Side-chain substitutions at the interface of a nanobody with NinG

The starting design was a nanobody (VHH) of 119 residues, modelled with all three of its complementarity-determining regions (CDRs) against the NinG protein of Chryseobacterium. The structures and binding effects described here were all computed, and experiments might show otherwise.

Target sequence: MITAELRSKYKGRSIESLIDTLQKLVNAKVRKRDSKDGYFICISCDEMKPVQQMNAGHYFAKEFYKSVRFDLDNMHGQCVRCNKYLSANLIPYRSNLLLKIGEHRLRQLEQKAALKNFKFSRDFLIEQIEKYKHEKY

Starting nanobody sequence: EVQLVESGGGLVKPGGSLRLSCAASGFPLEDGINFWFRQAPGKEREFVSAISRRGITRYADSVKGRFTISRDNAKNSLYLQMNSLRAEDTAVYYCVTMINTAERFDIYWGQGTLVTVSS

A model of the two together, with the target as the first chain:
Amino acid sequence: MITAELRSKYKGRSIESLIDTLQKLVNAKVRKRDSKDGYFICISCDEMKPVQQMNAGHYFAKEFYKSVRFDLDNMHGQCVRCNKYLSANLIPYRSNLLLKIGEHRLRQLEQKAALKNFKFSRDFLIEQIEKYKHEKY
Amino acid sequence: EVQLVESGGGLVKPGGSLRLSCAASGFPLEDGINFWFRQAPGKEREFVSAISRRGITRYADSVKGRFTISRDNAKNSLYLQMNSLRAEDTAVYYCVTMINTAERFDIYWGQGTLVTVSS
């Protein structure tokens, strides 16, 4: 539950604008977590690539799985080829995701993704934006 | 602390063979993605081979069919068997491991071992 002051801070912002802001913050977190010295390893193909080829790729597609759209266990460094040209390349993504986060966290992510009729409230978005603005590395 | 120490480099005639070894400490190699890279004089470092956490191997086109990467998890060691060596394979060879877990992303490089292919 957020305060009235915090709601007022964002009162001129549309839902779409809040989603975009939150997505940019979460993407930046993923890019920082999953890279070092200008390189990352693609979650799907396991190739080492320069960060210029890096997307914050979703395992459960953001358009269909809103409950996990901003979940850091659902987003990992993924190269442009796998993300855009191989339709996210999900079979090896899952295999490597299991190795990266473990079976328990993957099962929890799958359960969360199965939630139906999830909708983004303004309060949820504002709370998440404030959370990621104040987190440090 | 993660340390990677390469060995097995040396001078070999064209067509010969060498086996490179990389002894790792401070981290189980099987929990990371392991690579061989090489750097010839005056050139940028280039990818040679990789082995994934599940044991899936990959090779640069220039070495396919001649080089074989392997990992011995019990000895925590990475190997590169190099056959049918050519002058173009002359380089310093680096053992590399990348750690990509839920809590950690790191890259470690060994010191390198020199391979010279010459008559």

Residues are numbered sequentially along each chain, not by an antibody scheme. The binder's Ile33, Phe35, Phe37 and Met98 together covered a hydrophobic patch formed by target strand residues Ile41 and Met48. In CDR2, Arg53 formed a salt bridge with target Asp46 and, like Arg54, lay against target Leu99. CDR3 reached the helical target residues Lys100, Ile101 and Arg105, and set its own Phe105 among target Asp34, Ser35, Lys36, Phe40 and Ile41. This design was the first running best, and each step was made from the running best of the time.

The first step, A102K in CDR3, scored far below the starting design. Binder Ala102 had rested on target Ile101 while its backbone hydrogen-bonded to that of target Lys100. The lysine variant could not be placed reliably on the target. A long, positive side chain was probably a poor match for so close an approach, particularly near target Lys100 and Arg105.

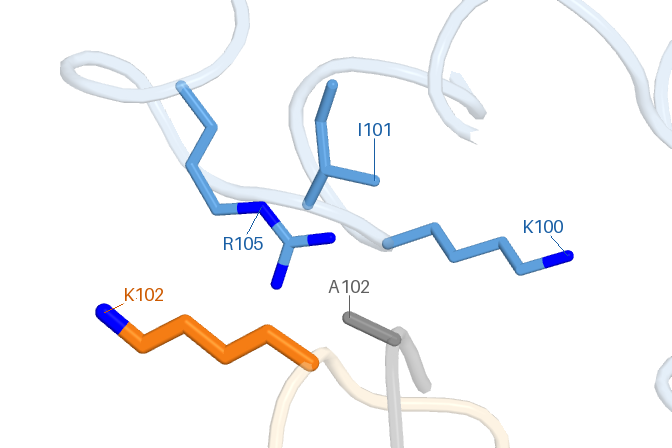
A102K beside target Lys100, Ile101 and Arg105, with the old side chain in gray, the new one in orange and target residues in blue. Only one of the repeated predictions is pictured each time, with dashes for its possible hydrogen bonds; only those that persist from model to model count as bonds in the text.

With R53D in CDR2, predicted affinity decreased sharply. Binder Arg53 had paired with target Asp46 and leaned on target Leu99, whereas the variant had no dependable binding mode. Aspartate would bring a negative charge toward the target carboxylate, so repulsion was a plausible cause.

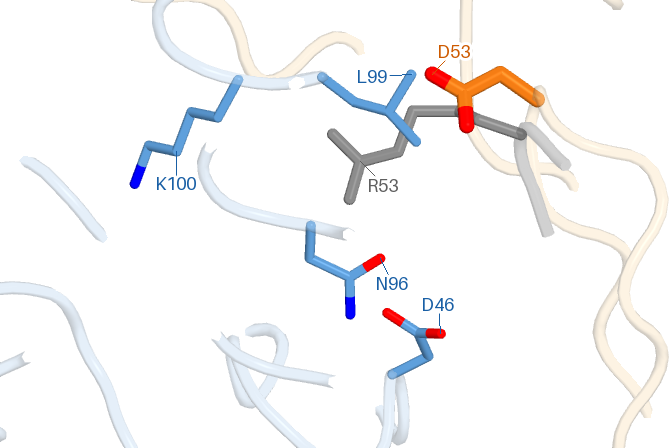
R53D with target Asp46, Asn96, Leu99 and Lys100.

The CDR3 pair V96N/F105Y was predicted to be strongly deleterious. Binder Val96 had made no lasting contact with the target, while Phe105 had occupied the site between target Lys36 and Ile41. The position of the variant was too uncertain for contacts to be read. The tyrosine hydroxyl may have been hard to accommodate, or the polar asparagine may have unsettled the base of the loop, but the two effects could not be separated.

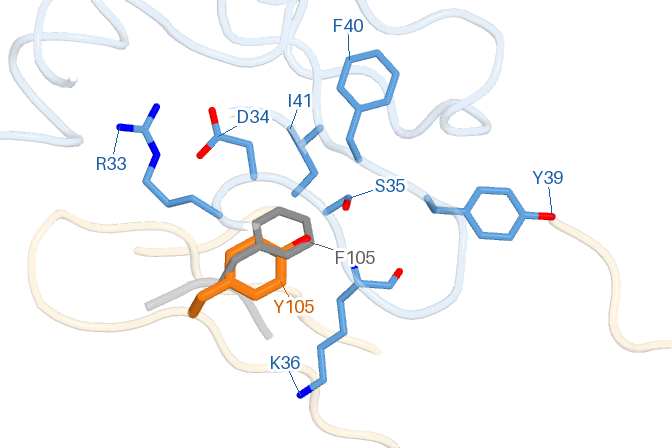
F105Y with target Arg33 to Lys36, Phe40 and Ile41.

I107E, further along CDR3, left predicted affinity essentially unchanged and was not kept. Binder Ile107 had lain against target Lys36, whereas the glutamate sat near the similarly charged target Asp37. The salt bridge from binder Asp106 to target Lys36 disappeared, as did some packing by binder Arg54 and Asn100. New contacts may have compensated: binder Ser52 met target Asp46, binder Arg53 met target Asn96, and the backbones of binder Phe105 and target Arg33 formed a hydrogen bond.

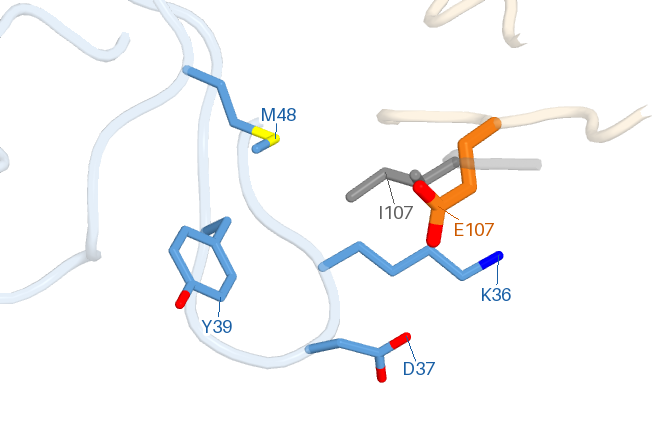
I107E with target Lys36, Asp37, Tyr39 and Met48.

F105L scored above the starting design and became the running best. The binder's leucine retained the packing on target Asp34, Ser35 and Lys36 and added a main-chain hydrogen bond with target Arg33. It gave up the ring's contacts with target Phe40 and Ile41, and binder Asn100 lost both its contact with target Ile41 and its hydrogen bond to target Lys100. The gain despite these losses suggested that a smaller, still hydrophobic side chain let the loop settle more comfortably.

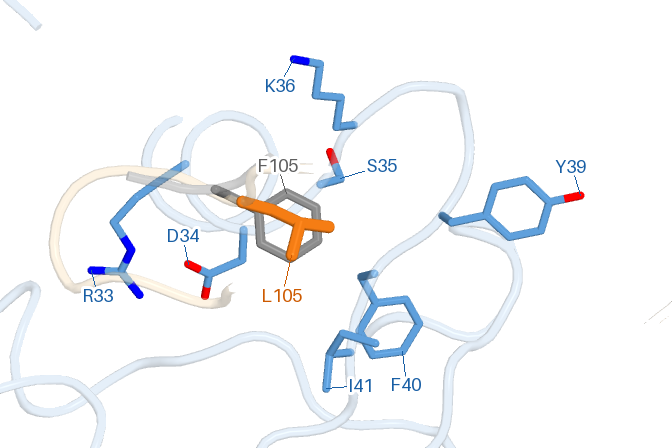
F105L with target Arg33 to Lys36, Phe40 and Ile41.

In CDR1, I33L was predicted to be neutral and was not carried forward. Leucine touched target Ile41 and Asp46 just as isoleucine had, and binder Leu105 now reached target Ile41 as well. The branching of the side chain at this position appeared to matter little.

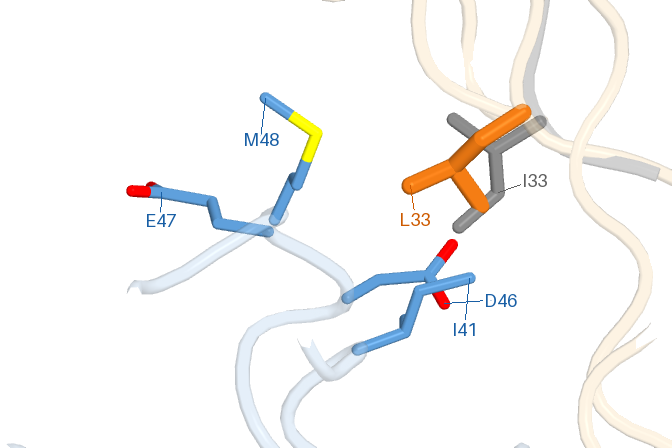
I33L with target Ile41, Asp46, Glu47 and Met48.

The next step, R54F/L105N, scored far below the running best. Binder Arg54 had only grazed target Ser95 and Asn96, and the phenylalanine settled on target Leu99. Binder Asn105 hydrogen-bonded to the backbone of target Arg33 and Ser35 but lacked the leucine's packing. Although binder Asp106 regained its salt bridge with target Lys36, binder Ala102 parted from target Ile101 and binder Glu103 from target Arg105. Polar bonds may have been a poor replacement for hydrophobic packing in holding CDR3, though a contribution from R54F could not be excluded.

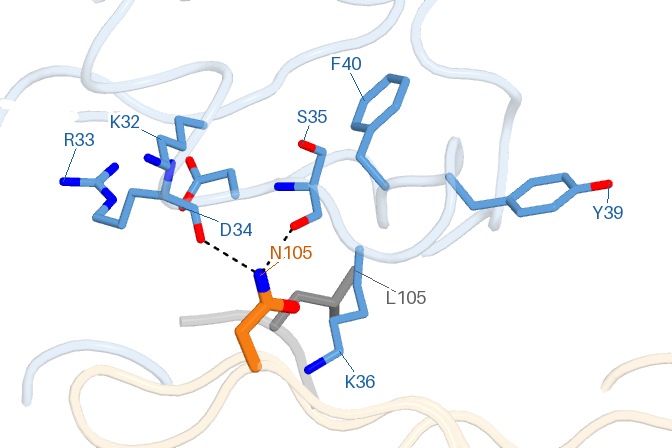
L105N with target Lys32 to Lys36, Tyr39 and Phe40.

R54S/E103Q scored about level with the running best, which was retained. Binder Ser54 made no persistent contact where the arginine had been marginal. Binder Gln103 merely brushed target Arg33 and Arg105, whereas the glutamate had formed a salt bridge with the latter. Unless the substitutions offset each other, that charge pair contributed little, as is common for salt bridges exposed to water.

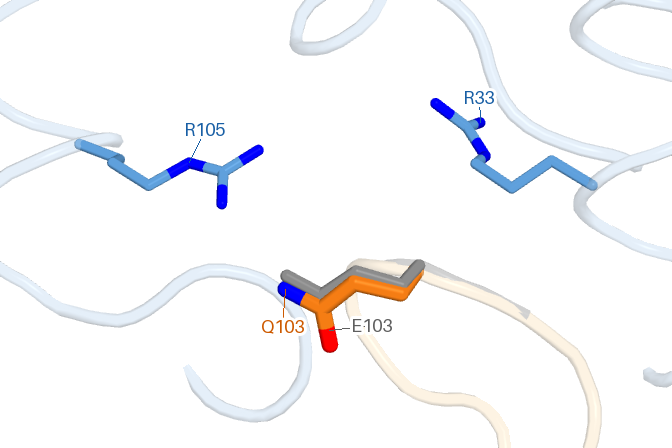
E103Q with target Arg33 and Arg105.

Predicted affinity decreased greatly with R54H/L105D. No trustworthy arrangement of the complex emerged, so neither new side chain could be assigned contacts. Binder Arg54 had been peripheral, while Leu105 had lain closely against target Asp34, Ser35 and Lys36. Aspartate there would be costly to strip of water and might be repelled by target Asp34, which made L105D the likelier cause, although it was not tested alone.

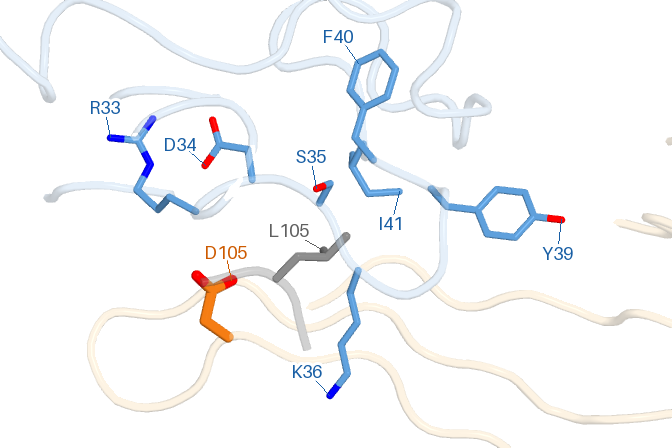
L105D laid onto the earlier design's pose, with target Arg33 to Lys36, Phe40 and Ile41.

The CDR2 pair R53Q/R58H was predicted to be neutral and was set aside. Binder Gln53 stayed on target Leu99 but lost the arginine's salt bridge with target Asp46 and hydrogen bond to target Asn96. Binder His58 lay against target Glu47, as Arg58 had in the running best. Read alongside R53D, this suggested that introducing a negative charge at binder position 53 cost much more than removing the positive one.

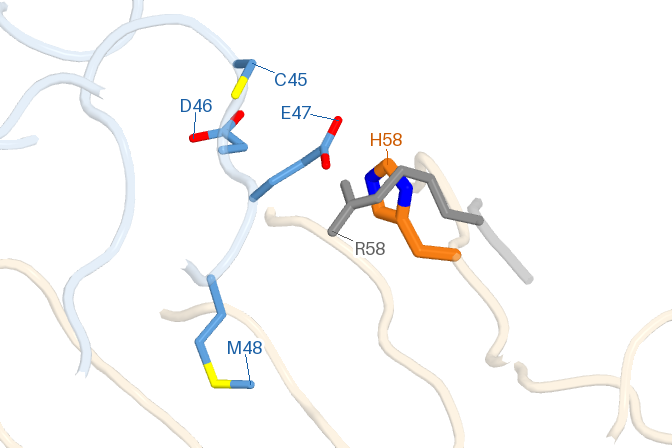
R58H with target Cys45, Asp46, Glu47 and Met48.

T57L, also in CDR2, increased predicted affinity and joined F105L in the running best. Neither threonine nor leucine at this position was in sustained contact with the target. Elsewhere, binder Phe35 gained packing on target Ile41, and binder Arg54 on target Ser95. An indirect effect on the shape of the loop was possible, but no contact of the substituted residue explained the result.

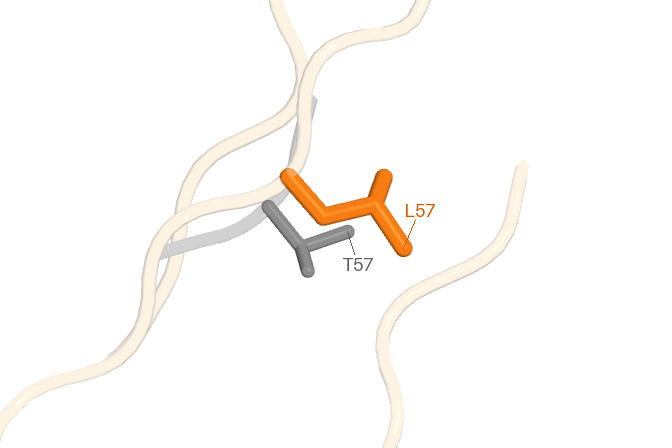
T57L, with no target residue close enough to be drawn.

F35N in CDR1 scored below the running best and was not adopted. The ring of binder Phe35 had spanned target Ile41 and Met48, whereas asparagine only skimmed the methionine. A new contact between binder Leu105 and target Ile41 evidently did not make up the difference. The short polar amide probably left the hydrophobic patch poorly covered.

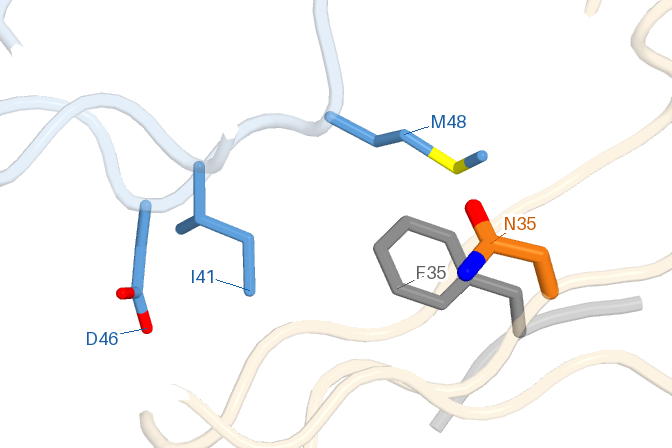
F35N with target Ile41, Asp46 and Met48.

L57I/M98A was predicted to be beneficial, and both substitutions entered the running best. Binder residue 57 still had no regular contact with the target. In CDR3, Met98 had touched target Ile41 and Met48, and alanine kept only the first of these. Around it, binder Leu105 reached target Ile41 as binder Ile33 left it, binder Ile107 met target Met48, and binder Arg54 returned to target Leu99. Removing the bulky methionine may have let its neighbours close over the patch, but the gain could not be assigned to either substitution alone.

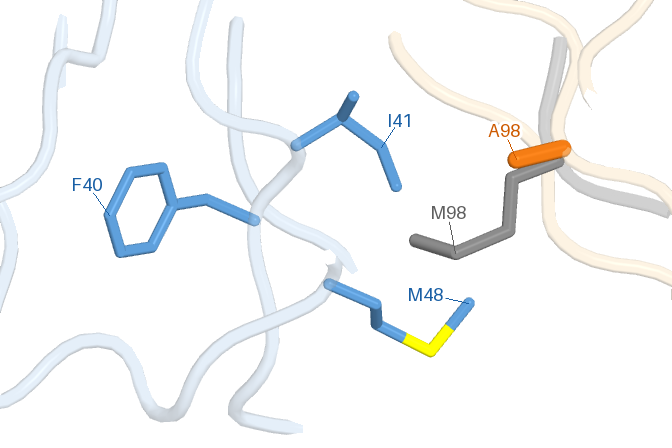
M98A with target Phe40, Ile41 and Met48.

F35Y/R54L made no appreciable difference to predicted affinity, and the running best stood. Binder Tyr35 remained on target Met48 and exchanged packing on target Ile41 for a hydrogen bond to the backbone of target Asp46. Binder Arg54 had by now lain along target Pro92, Ser95 and Leu99 and hydrogen-bonded to target Asn96, and leucine preserved only the contact with Leu99. The arginine's wider contacts therefore seemed dispensable, unless the tyrosine made up for them.

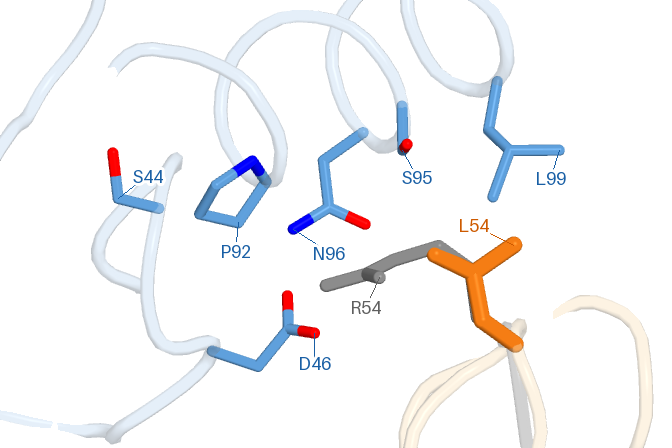
R54L with target Pro92, Ser95, Asn96 and Leu99.

I33S scored on a par with the running best and was not kept. Binder Ile33 had been touching target Asp46, while serine found no consistent partner, and binder Trp109 came into contact with target Met48. Together with I33L, this suggested that the interface depended little on this CDR1 side chain.

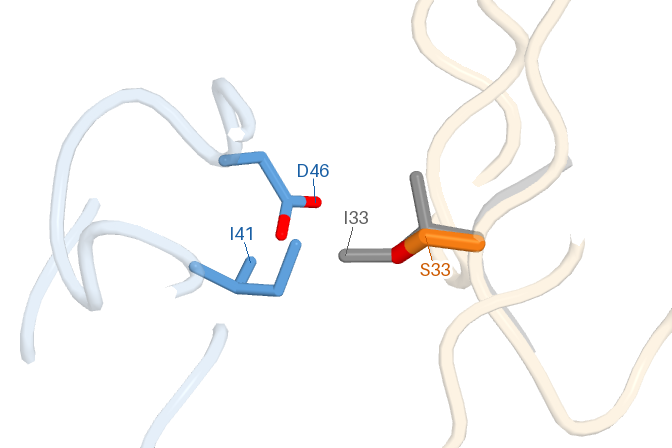
I33S with target Ile41 and Asp46.

The best design overall was the one produced by the L57I/M98A step. It differed from the start by T57I/M98A/F105L and scored far above it, and its interface was modelled with confidence.

Final nanobody sequence: EVQLVESGGGLVKPGGSLRLSCAASGFPLEDGINFWFRQAPGKEREFVSAISRRGIIRYADSVKGRFTISRDNAKNSLYLQMNSLRAEDTAVYYCVTAINTAERLDIYWGQGTLVTVSS

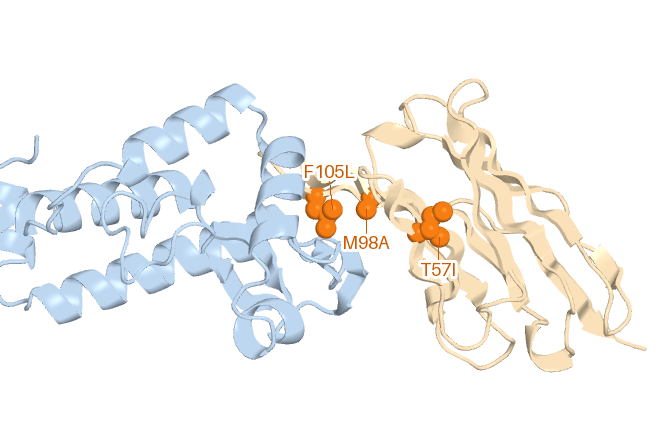
The whole final complex, with the target in pale blue, the binder in pale orange and the side chains that differ from the start as orange spheres.

Taken together, the predictions favored a binder that covered target Ile41 and Met48 with hydrophobic side chains, here Phe35, Phe37, Ala98, Leu105 and Ile107. Binder position 35 did best with an aromatic ring, and position 105 with leucine, which also packed along target Asp34 to Lys36 while its backbone bonded to target Arg33. Alanine at binder position 98 was favored in combination with isoleucine at position 57, outside the contact surface. On the helical side of the site, the small binder Ala102 suited the close approach to target Lys100 and Ile101, and arginine or glutamine at binder position 53 could rest on target Leu99.

The predictions argued against lysine at binder position 102, aspartate at position 53 and asparagine at position 35. Every variant with a more polar residue at binder position 105 also fared badly, although each carried a second substitution. Binder positions 33, 54, 58, 103 and 107 each accepted at least one replacement, alone or in a pair, with little predicted effect. Overall, well-fitted hydrophobic packing and close backbone contact appeared to matter more to this target than the preservation of any single salt bridge.